Client: The target is a tetratricopeptide repeat protein from a Saprospiraceae bacterium: MDRVALLTSYLEETPDDPFLHFALAQEYANQQKTEEAIKKYEYLLREHPDYVGTYYHAGQAYEQLDNAERAMEIYNLGINVALRLQDKHSASELEGVKMLLEEKL

The starting antibody Fv, with heavy (HC) and light (LC) chains each numbered sequentially, is: VH: QVQLQQSGAELVRPGTSVKVSCKASGYTFKYSLMQWIKQRPGQGLEWIGVIVPDLGETDYNANFKGKATLTADKSSSIVYMQLSSLTSDDSAVYFCARIILLTMDGLDYWGQGTTLTVSS VL: DVVMTQTPLSLPVSLGDQASISCSSSQSLNASNGSSYLHWYLQKPGQSPKLLIYKASNRASGVPDRFSGSGSGTYFTLKISRVEAEDLGVYFCSQSLGTRTTFGGGTKLEIK

Predicted structure:
């Protein structure tokens, strides 16, 4: 039984649910379908910019595709969102991965 | 708060069928999977199959295809497992256990188990 | 299906000892986000299994901090820093890569 198919069935009922889109992105990433995952993460960044969980994982997906410029942009956006929402844990996590990426460049 | 309550012990004859229930409370079936697991006395855990109660989708261990049938009644929040053509090899404790499809964070709640004894 | 292998089958301990249990899988359990779809359960005699550790290293609600999990890929370890009487029973690992669950063979933690 394919988890993507199950999540997609749920999306037919609530097509704008950010939690469902995020779960789909994560499952695509787990199946090593990174480009499909990124399509979902970019939807979340566009339609649900305050869904803080997106930024860490989208940045990681772009790093996997060797797109450090976009990954850095996403981490910076996510830090700003996390700070505005007073989510210190997410902000610290994003600052950490941003610093690690800077060290690679 | 989340509870999975299974039906009581069964003593049945070979060649018959039995239907075990698992009633969920404290959550909704949305985004949930219900797994069924067999454990013979003194043995490990054997996966039987899974149902998505909200959608009706099922999948089975090859060893249980034709043996086990999983169904759900969404209105009563009950999942059923029917075992057919019973033999002594079917004597075991059977568990239902839930995992949330959105996270896949393991089987966080288990039923108490239903003991099935198949004897002639 | 993913094959899960546990060692040891039996782990005799004295109360207060440290205990370590290993689980390996026939394929990687990694998610792209660094977590792993590997979980640990304890089944005490006459009871249902209870989730202890999910995604390799996260303690489930109510689980004491003497339990810790580690590992990634195909190899995982559960550690108990100081074994108490309530920790005795059979430990199982499992995977949740997809909807088809498989379990390790179990490790019986018992008093020597």
């Amino acid at each position: 039984m394919d988890r993507v198919a199950l999540l997609t069935s749920y999306l037919e009922e609530t097509p704008d649910d950010p939690f469902l889109h995020f779960a789909l992105a994560q499952e695509y990433a787990n199946q090593q379908k990174t480009e499909e995952a990124i399509k979902k993460y970019e939807y979340l960044l566009r339609e649900h910019p305050d869904y803080v969980g997106t930024y860490y994982h989208a940045g990681q997906a772009y790093e996997q595709l060797d797109n450090a410029e976009r990954a850095m942009e996403i981490y910076n956006l996510g830090i700003n969102v996390a700070l505005r929402l007073q989510d210190k844990h997410s902000a610290s996590e994003l600052e950490g991965v941003k610093m690690l990426l800077e060290e690679k460049l | 708060q989340v509870q999975l309550q299974q039906s009581g012990a069964e003593l049945v004859r070979p060649g018959t069928s039995v239907k075990v229930s698992c009633k969920a409370s404290g959550y909704t079936f949305k985004y949930s999977l219900m797994q069924w697991i067999k454990q013979r006395p003194g043995q490990g855990l054997e996966w039987i199959g899974v149902i998505v109660p909200d959608l009706g989708e099922t999948d089975y261990n090859a060893n249980f295809k034709g043996k086990a049938t999983l169904t759900a009644d969404k209105s009563s929040s009950i999942v059923y497992m029917q075992l057919s053509s019973l033999t002594s090899d079917d004597s075991a404790v059977y568990f239902c256990a839930r995992i949330i499809l959105l996270t896949m964070d393991g089987l966080d709640y288990w039923g108490q188990g239903t003991t099935l004894t198949v004897s002639s | 299906d993913v094959v899960m292998t546990q060692t040891p089958l039996s782990l005799p301990v004295s109360l207060g000892d440290q205990a370590s249990i290993s689980c390996s899988s026939s394929q990687s359990l990694n998610a792209s986000n660094g977590s792993s779809y590997l979980h640990w359960y304890l089944q005490k005699p006459g009871q249902s299994p209870k989730l202890l550790i999910y995604k390799a290293s996260n303690r489930a609600s109510g689980v004491p901090d003497r339990f810790s999990g580690s590992g990634s890929g195909t190899y995982f370890t559960l550690k108990i820093s100081r074994v108490e009487a309530e920790d005795l029973g059979v430990y199982f690992c499992s995977q949740s890569l997809g909807t088809r669950t498989t379990f390790g063979g179990g490790t019986k933690l018992e008093i020597k």

Consultant: All structures and outcomes here are computed predictions, with no binding measurements behind them.

Client: Would you expect HC p.Tyr31Ala with p.Val50Ile to help this binder engage the target?

Consultant: No, they should hinder engagement, so the start remains the working design. Neither version is placed reliably on the target, so contacts cannot explain the result.

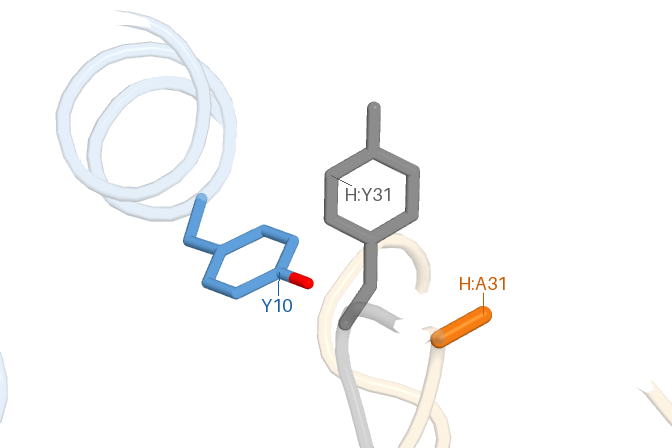
HC p.Tyr31Ala near target Tyr10, with the earlier binder overlaid on the variant's pose (old side chain gray, new orange, target residues blue). Throughout, dashed lines are the polar contacts of just the one model drawn; the text goes by what most predictions agree on, which may be fewer bonds.

Client: Should LC p.Asn33Glu go into the affinity-maturation round?

Consultant: Yes; it is predicted to boost binding and joins the working design. The antibody now takes a definite position, with Glu33 in CDR-L1 against target His57. The longer, acidic side chain may reach and complement that histidine better.

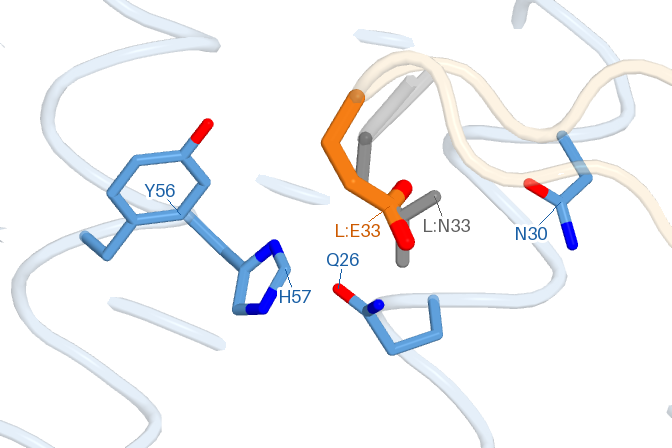
LC p.Asn33Glu with target Gln26, Asn30, Tyr56 and His57.

Client: Do LC p.Asn30Asp, p.Ala31Gly, p.Ser32Ala and p.Gly98Thr sacrifice binding strength?

Consultant: No, predicted strength improves, and all four carry forward. Like the serine, LC Ala32 rests on target Ala29 and makes a backbone hydrogen bond to target Asn30. LC position 31 still grazes that asparagine, while 30 and 98 make no lasting contact. The contacts leave the gain unexplained.

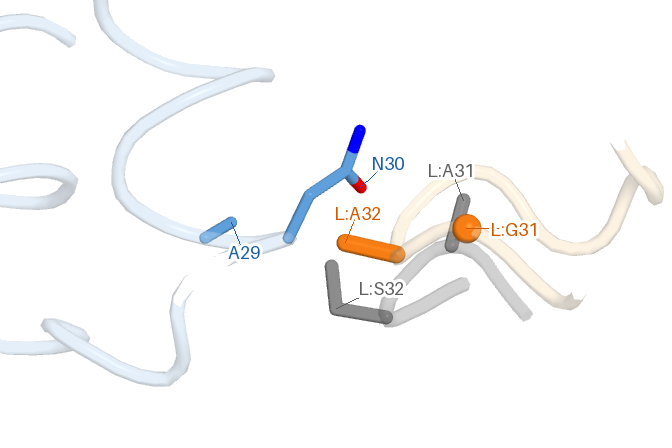
LC p.Ser32Ala and p.Ala31Gly with target Ala29 and Asn30.

Client: Would you expect LC p.Ser35Asn to help engagement?

Consultant: No, modelled engagement is about the same, so the serine stays. Neither side chain holds a contact with the target, which may be why.

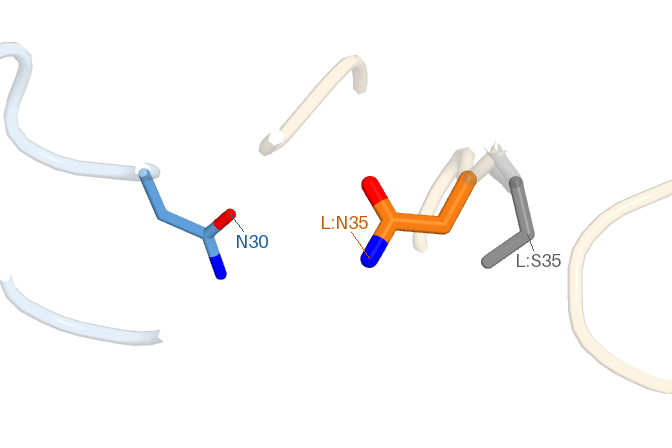
LC p.Ser35Asn with target Asn30.

Client: Should HC p.Ser32Asp, p.Leu33Arg, p.Asp54Glu and p.Leu102Tyr go into maturation?

Consultant: No; they are predicted to undermine binding severely, leaving no reliable placement. In the working design, HC Asp54 hydrogen-bonds to target Tyr10, and HC Leu102 lies against target Leu20. Larger replacements may not fit, although the new charges at HC 32 and 33 could also be responsible.

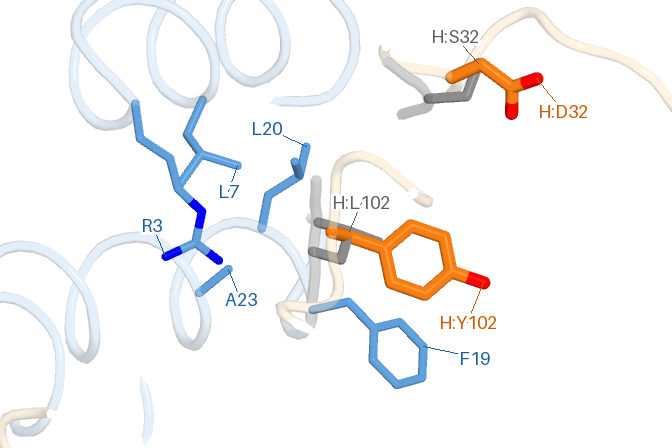
HC p.Leu102Tyr and p.Ser32Asp, overlaid on the earlier pose, with target Arg3, Phe19 and Leu20.

Client: Does HC p.Val52Ile sacrifice strength?

Consultant: Yes, predicted strength falls sharply, so the valine stays. In CDR-H2 it nestles against target Met1 and Leu6, whereas isoleucine meets target Phe19 with the antibody docked differently. This suggests the original spot has little room for even one more carbon.

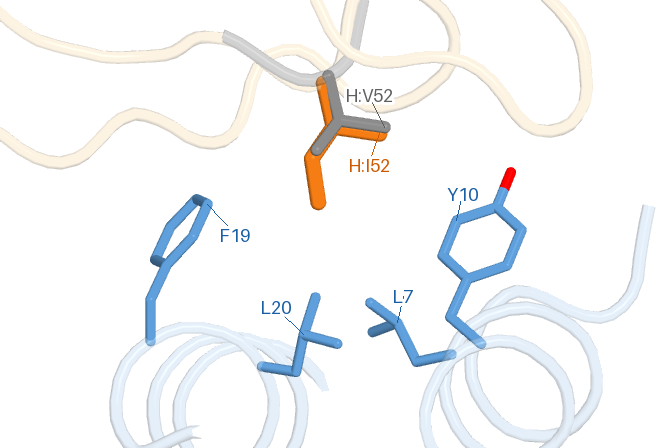
HC p.Val52Ile, with the earlier binder overlaid on the variant's pose, near target Leu7, Tyr10, Phe19 and Leu20.

Client: Would HC p.Tyr31Met, p.Asp59Ile and p.Leu101Glu, plus LC p.Thr99Ile, help engagement?

Consultant: No, they should hinder it greatly, and no credible complex emerges. HC Tyr31 normally contacts target Tyr10 and Leu20 and hydrogen-bonds to target Asp17; methionine lacks its ring and hydroxyl. HC Leu101 sits among target Arg3, Leu6, Leu7 and Tyr10, a largely nonpolar patch where burying glutamate is probably costly. This step isolates none of the four.

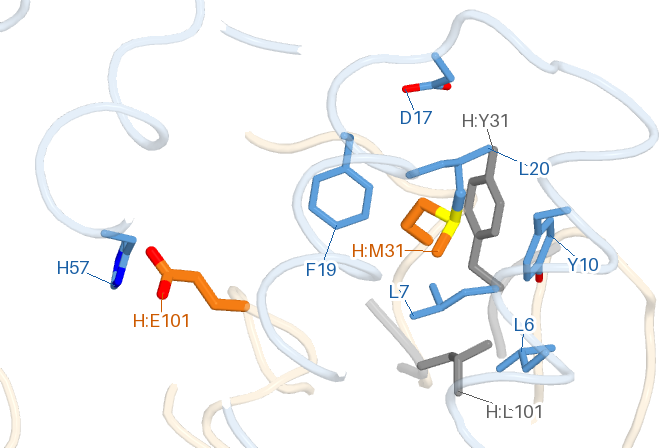
HC p.Tyr31Met and p.Leu101Glu with target Leu6, Leu7, Tyr10, Asp17 and Leu20.

Client: Should HC p.Ser32Thr, p.Val50Pro, p.Leu55Gln and p.Asp59Ile go into maturation?

Consultant: No; they are expected to undermine binding. HC Gln55 gains a hydrogen bond to target Ser9, but HC Ile59 trades one to the target Met1 backbone for packing. HC Pro50 loses a faint touch on Met1, and HC Glu57 leaves target Leu6. The new bond apparently cannot offset the other changes.

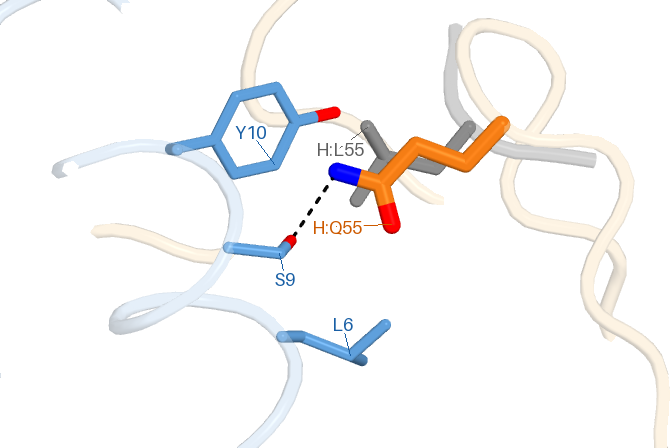
HC p.Leu55Gln with target Leu6, Ser9 and Tyr10.

Client: Do HC p.Ser32Ile and LC p.Thr99Val sacrifice strength?

Consultant: No, computed strength improves, and both enter the working design. HC position 32 still skims target Tyr10, LC 99 still meets target Met1, and HC Leu55 gains contact with target Ser9. Valine replaces a hydroxyl with a methyl, which may suit methionine, but either mutation could account for the gain.

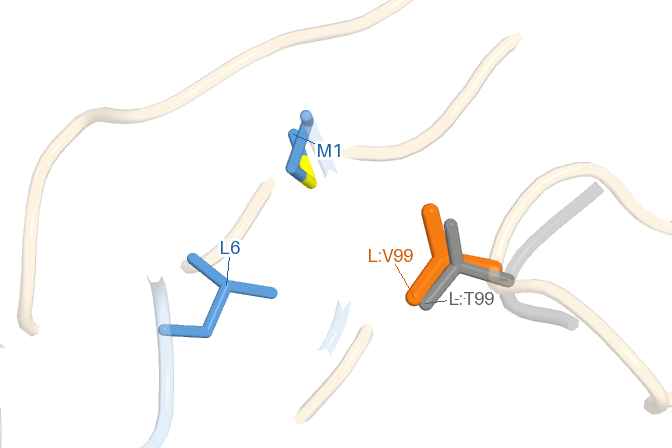
LC p.Thr99Val with target Met1 and Leu6.

Client: Would you expect HC p.Leu102Val with LC p.Tyr37Leu to help?

Consultant: No, they should hinder engagement. HC Val102 keeps the backbone hydrogen bond to target Arg3 and adds contacts with target Phe19 and Ala23. However, LC Tyr37 leans on and hydrogen-bonds to target Asn30, which leucine only brushes. That polar loss may outweigh the added packing.

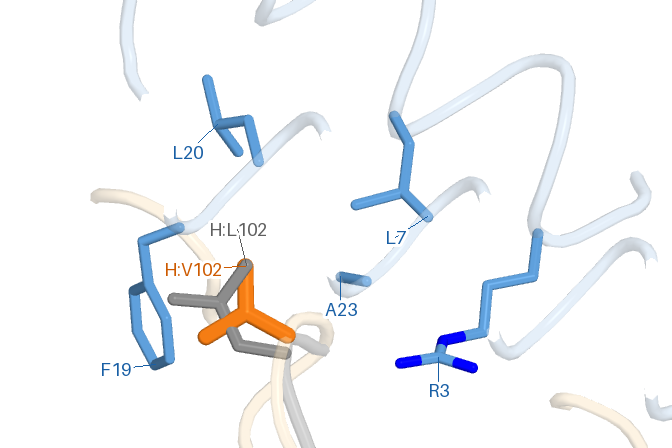
HC p.Leu102Val with target Arg3, Phe19 and Ala23.

Client: Should HC p.Asp54Leu, p.Leu55Tyr, p.Leu101Ala and p.Met104Val go into maturation?

Consultant: No; predicted binding suffers badly, with no dependable docking. Leucine cannot supply HC Asp54's hydrogen bond to target Tyr10, and tyrosine may crowd HC Leu55's place beside target Leu6, Ser9 and Tyr10. Shortening HC Leu101 and Met104 probably also removes packing around target Arg3.

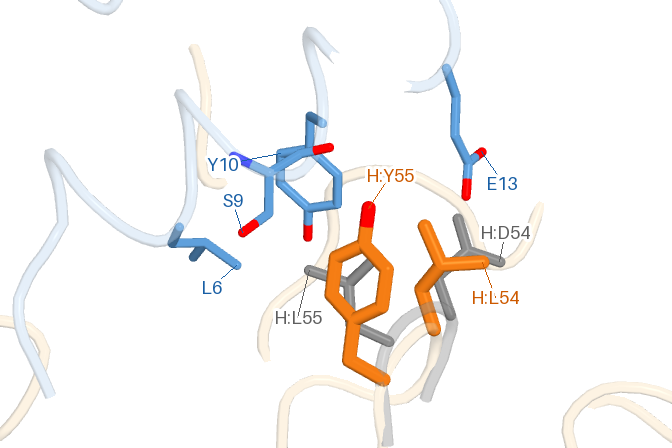
HC p.Leu55Tyr and p.Asp54Leu with target Leu6, Ser9, Tyr10 and Glu13.

Client: Do HC p.Ile32Thr, p.Thr58Leu and p.Leu102Val, plus LC p.Val99Gly, sacrifice strength?

Consultant: Yes, modelled strength drops, so none is kept. HC positions 32 and 58 stay marginal, and HC Val102 again reaches target Phe19. LC Gly99, lacking a side chain, gives up most of valine's contact with target Met1, a plausible contributor.

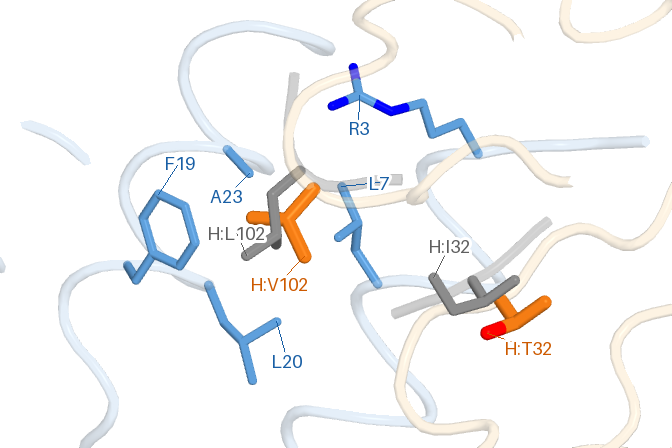
HC p.Leu102Val and p.Ile32Thr with target Arg3, Phe19 and Leu20.

Client: Would HC p.Ile99Lys with LC p.Tyr37Leu help engagement?

Consultant: No, they should hinder it severely, and the placement becomes uncertain. The LC hydroxyl that bonds to target Asn30 is removed again. HC Ile99 has no stable target contact, so lysine might act indirectly by disturbing CDR-H3.

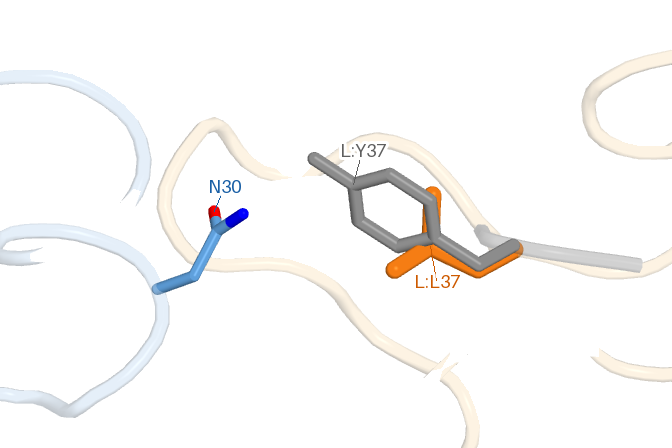
LC p.Tyr37Leu, overlaid on the earlier pose, with target Asn30.

Client: Should HC p.Val50Ile and p.Leu101Trp go into maturation?

Consultant: No; expected binding is far weaker. HC Ile50 still meets target Met1. HC Trp101 keeps the backbone bond to target Arg3 but no longer lies against that residue. Packing also disappears between HC Glu57 and target Leu6, LC Glu33 and target His57, and LC Tyr37 and target Asn30. Extra bulk may be prying the interface apart.

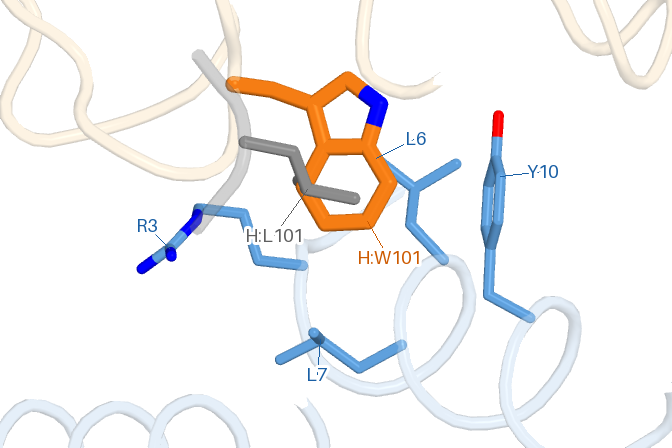
HC p.Leu101Trp with target Arg3, Leu6, Leu7 and Tyr10.

Client: Do HC p.Phe29Met and p.Leu101Tyr sacrifice strength?

Consultant: Yes, the predicted loss is large, with no trustworthy complex, so the working design stands. Tyrosine may fit poorly in leucine's niche by target Leu6 and Leu7. HC Phe29 only grazes target Tyr10, but replacing it could unsettle CDR-H1.

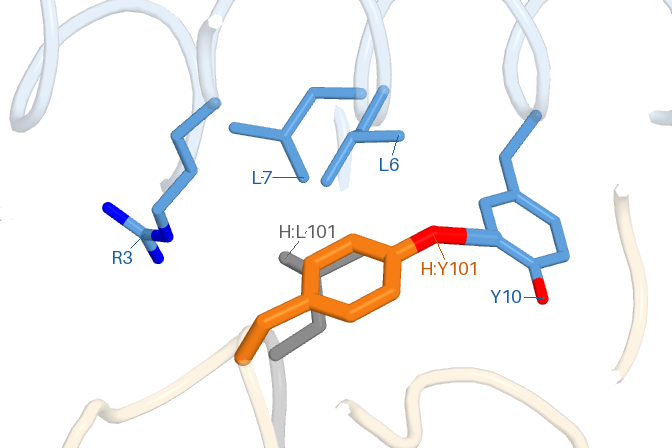
HC p.Leu101Tyr with target Arg3, Leu6, Leu7 and Tyr10.

Client: Which design comes out best?

Consultant: The one carrying HC p.Ser32Ile and LC p.Asn30Asp, p.Ala31Gly, p.Ser32Ala, p.Asn33Glu, p.Gly98Thr and p.Thr99Val. It is predicted to be far better than the start, with moderate confidence in its interface: VH: QVQLQQSGAELVRPGTSVKVSCKASGYTFKYILMQWIKQRPGQGLEWIGVIVPDLGETDYNANFKGKATLTADKSSSIVYMQLSSLTSDDSAVYFCARIILLTMDGLDYWGQGTTLTVSS VL: DVVMTQTPLSLPVSLGDQASISCSSSQSLDGAEGSSYLHWYLQKPGQSPKLLIYKASNRASGVPDRFSGSGSGTYFTLKISRVEAEDLGVYFCSQSLTVRTTFGGGTKLEIK

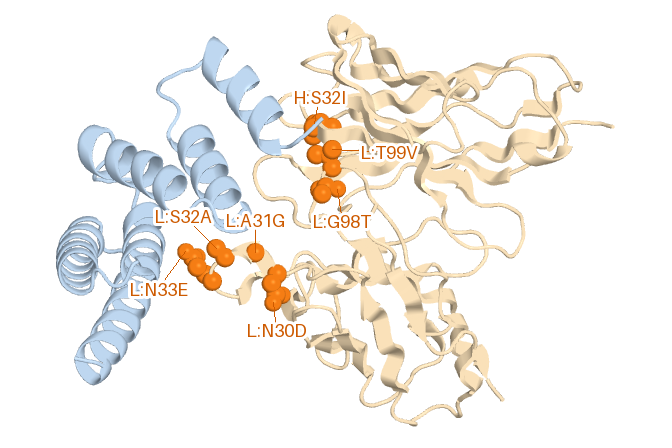
The final complex, with the target pale blue, the binder pale orange and mutated side chains as orange spheres.

Client: What does this target want from a binder?

Consultant: The predictions favor modestly sized aliphatic side chains over target Met1 and the helix from Arg3 to Tyr10: HC Val50, Val52, Leu55 and Leu101, and LC Val99. Hydrogen bonds surround that patch, from HC Tyr31 to target Asp17, HC Asp54 to target Tyr10, and the backbone of HC 101 and 102 to target Arg3. In CDR-L1, they favor LC Glu33 against target His57, the only gain traced to a single mutation, and LC Tyr37 bonding to target Asn30.

They argue against enlarging HC Val52 and, less directly, against stripping those hydrogen bonds or the side chain at LC 99. Charged, tiny and aromatic replacements for HC Leu101 all fare far worse, though always alongside other mutations.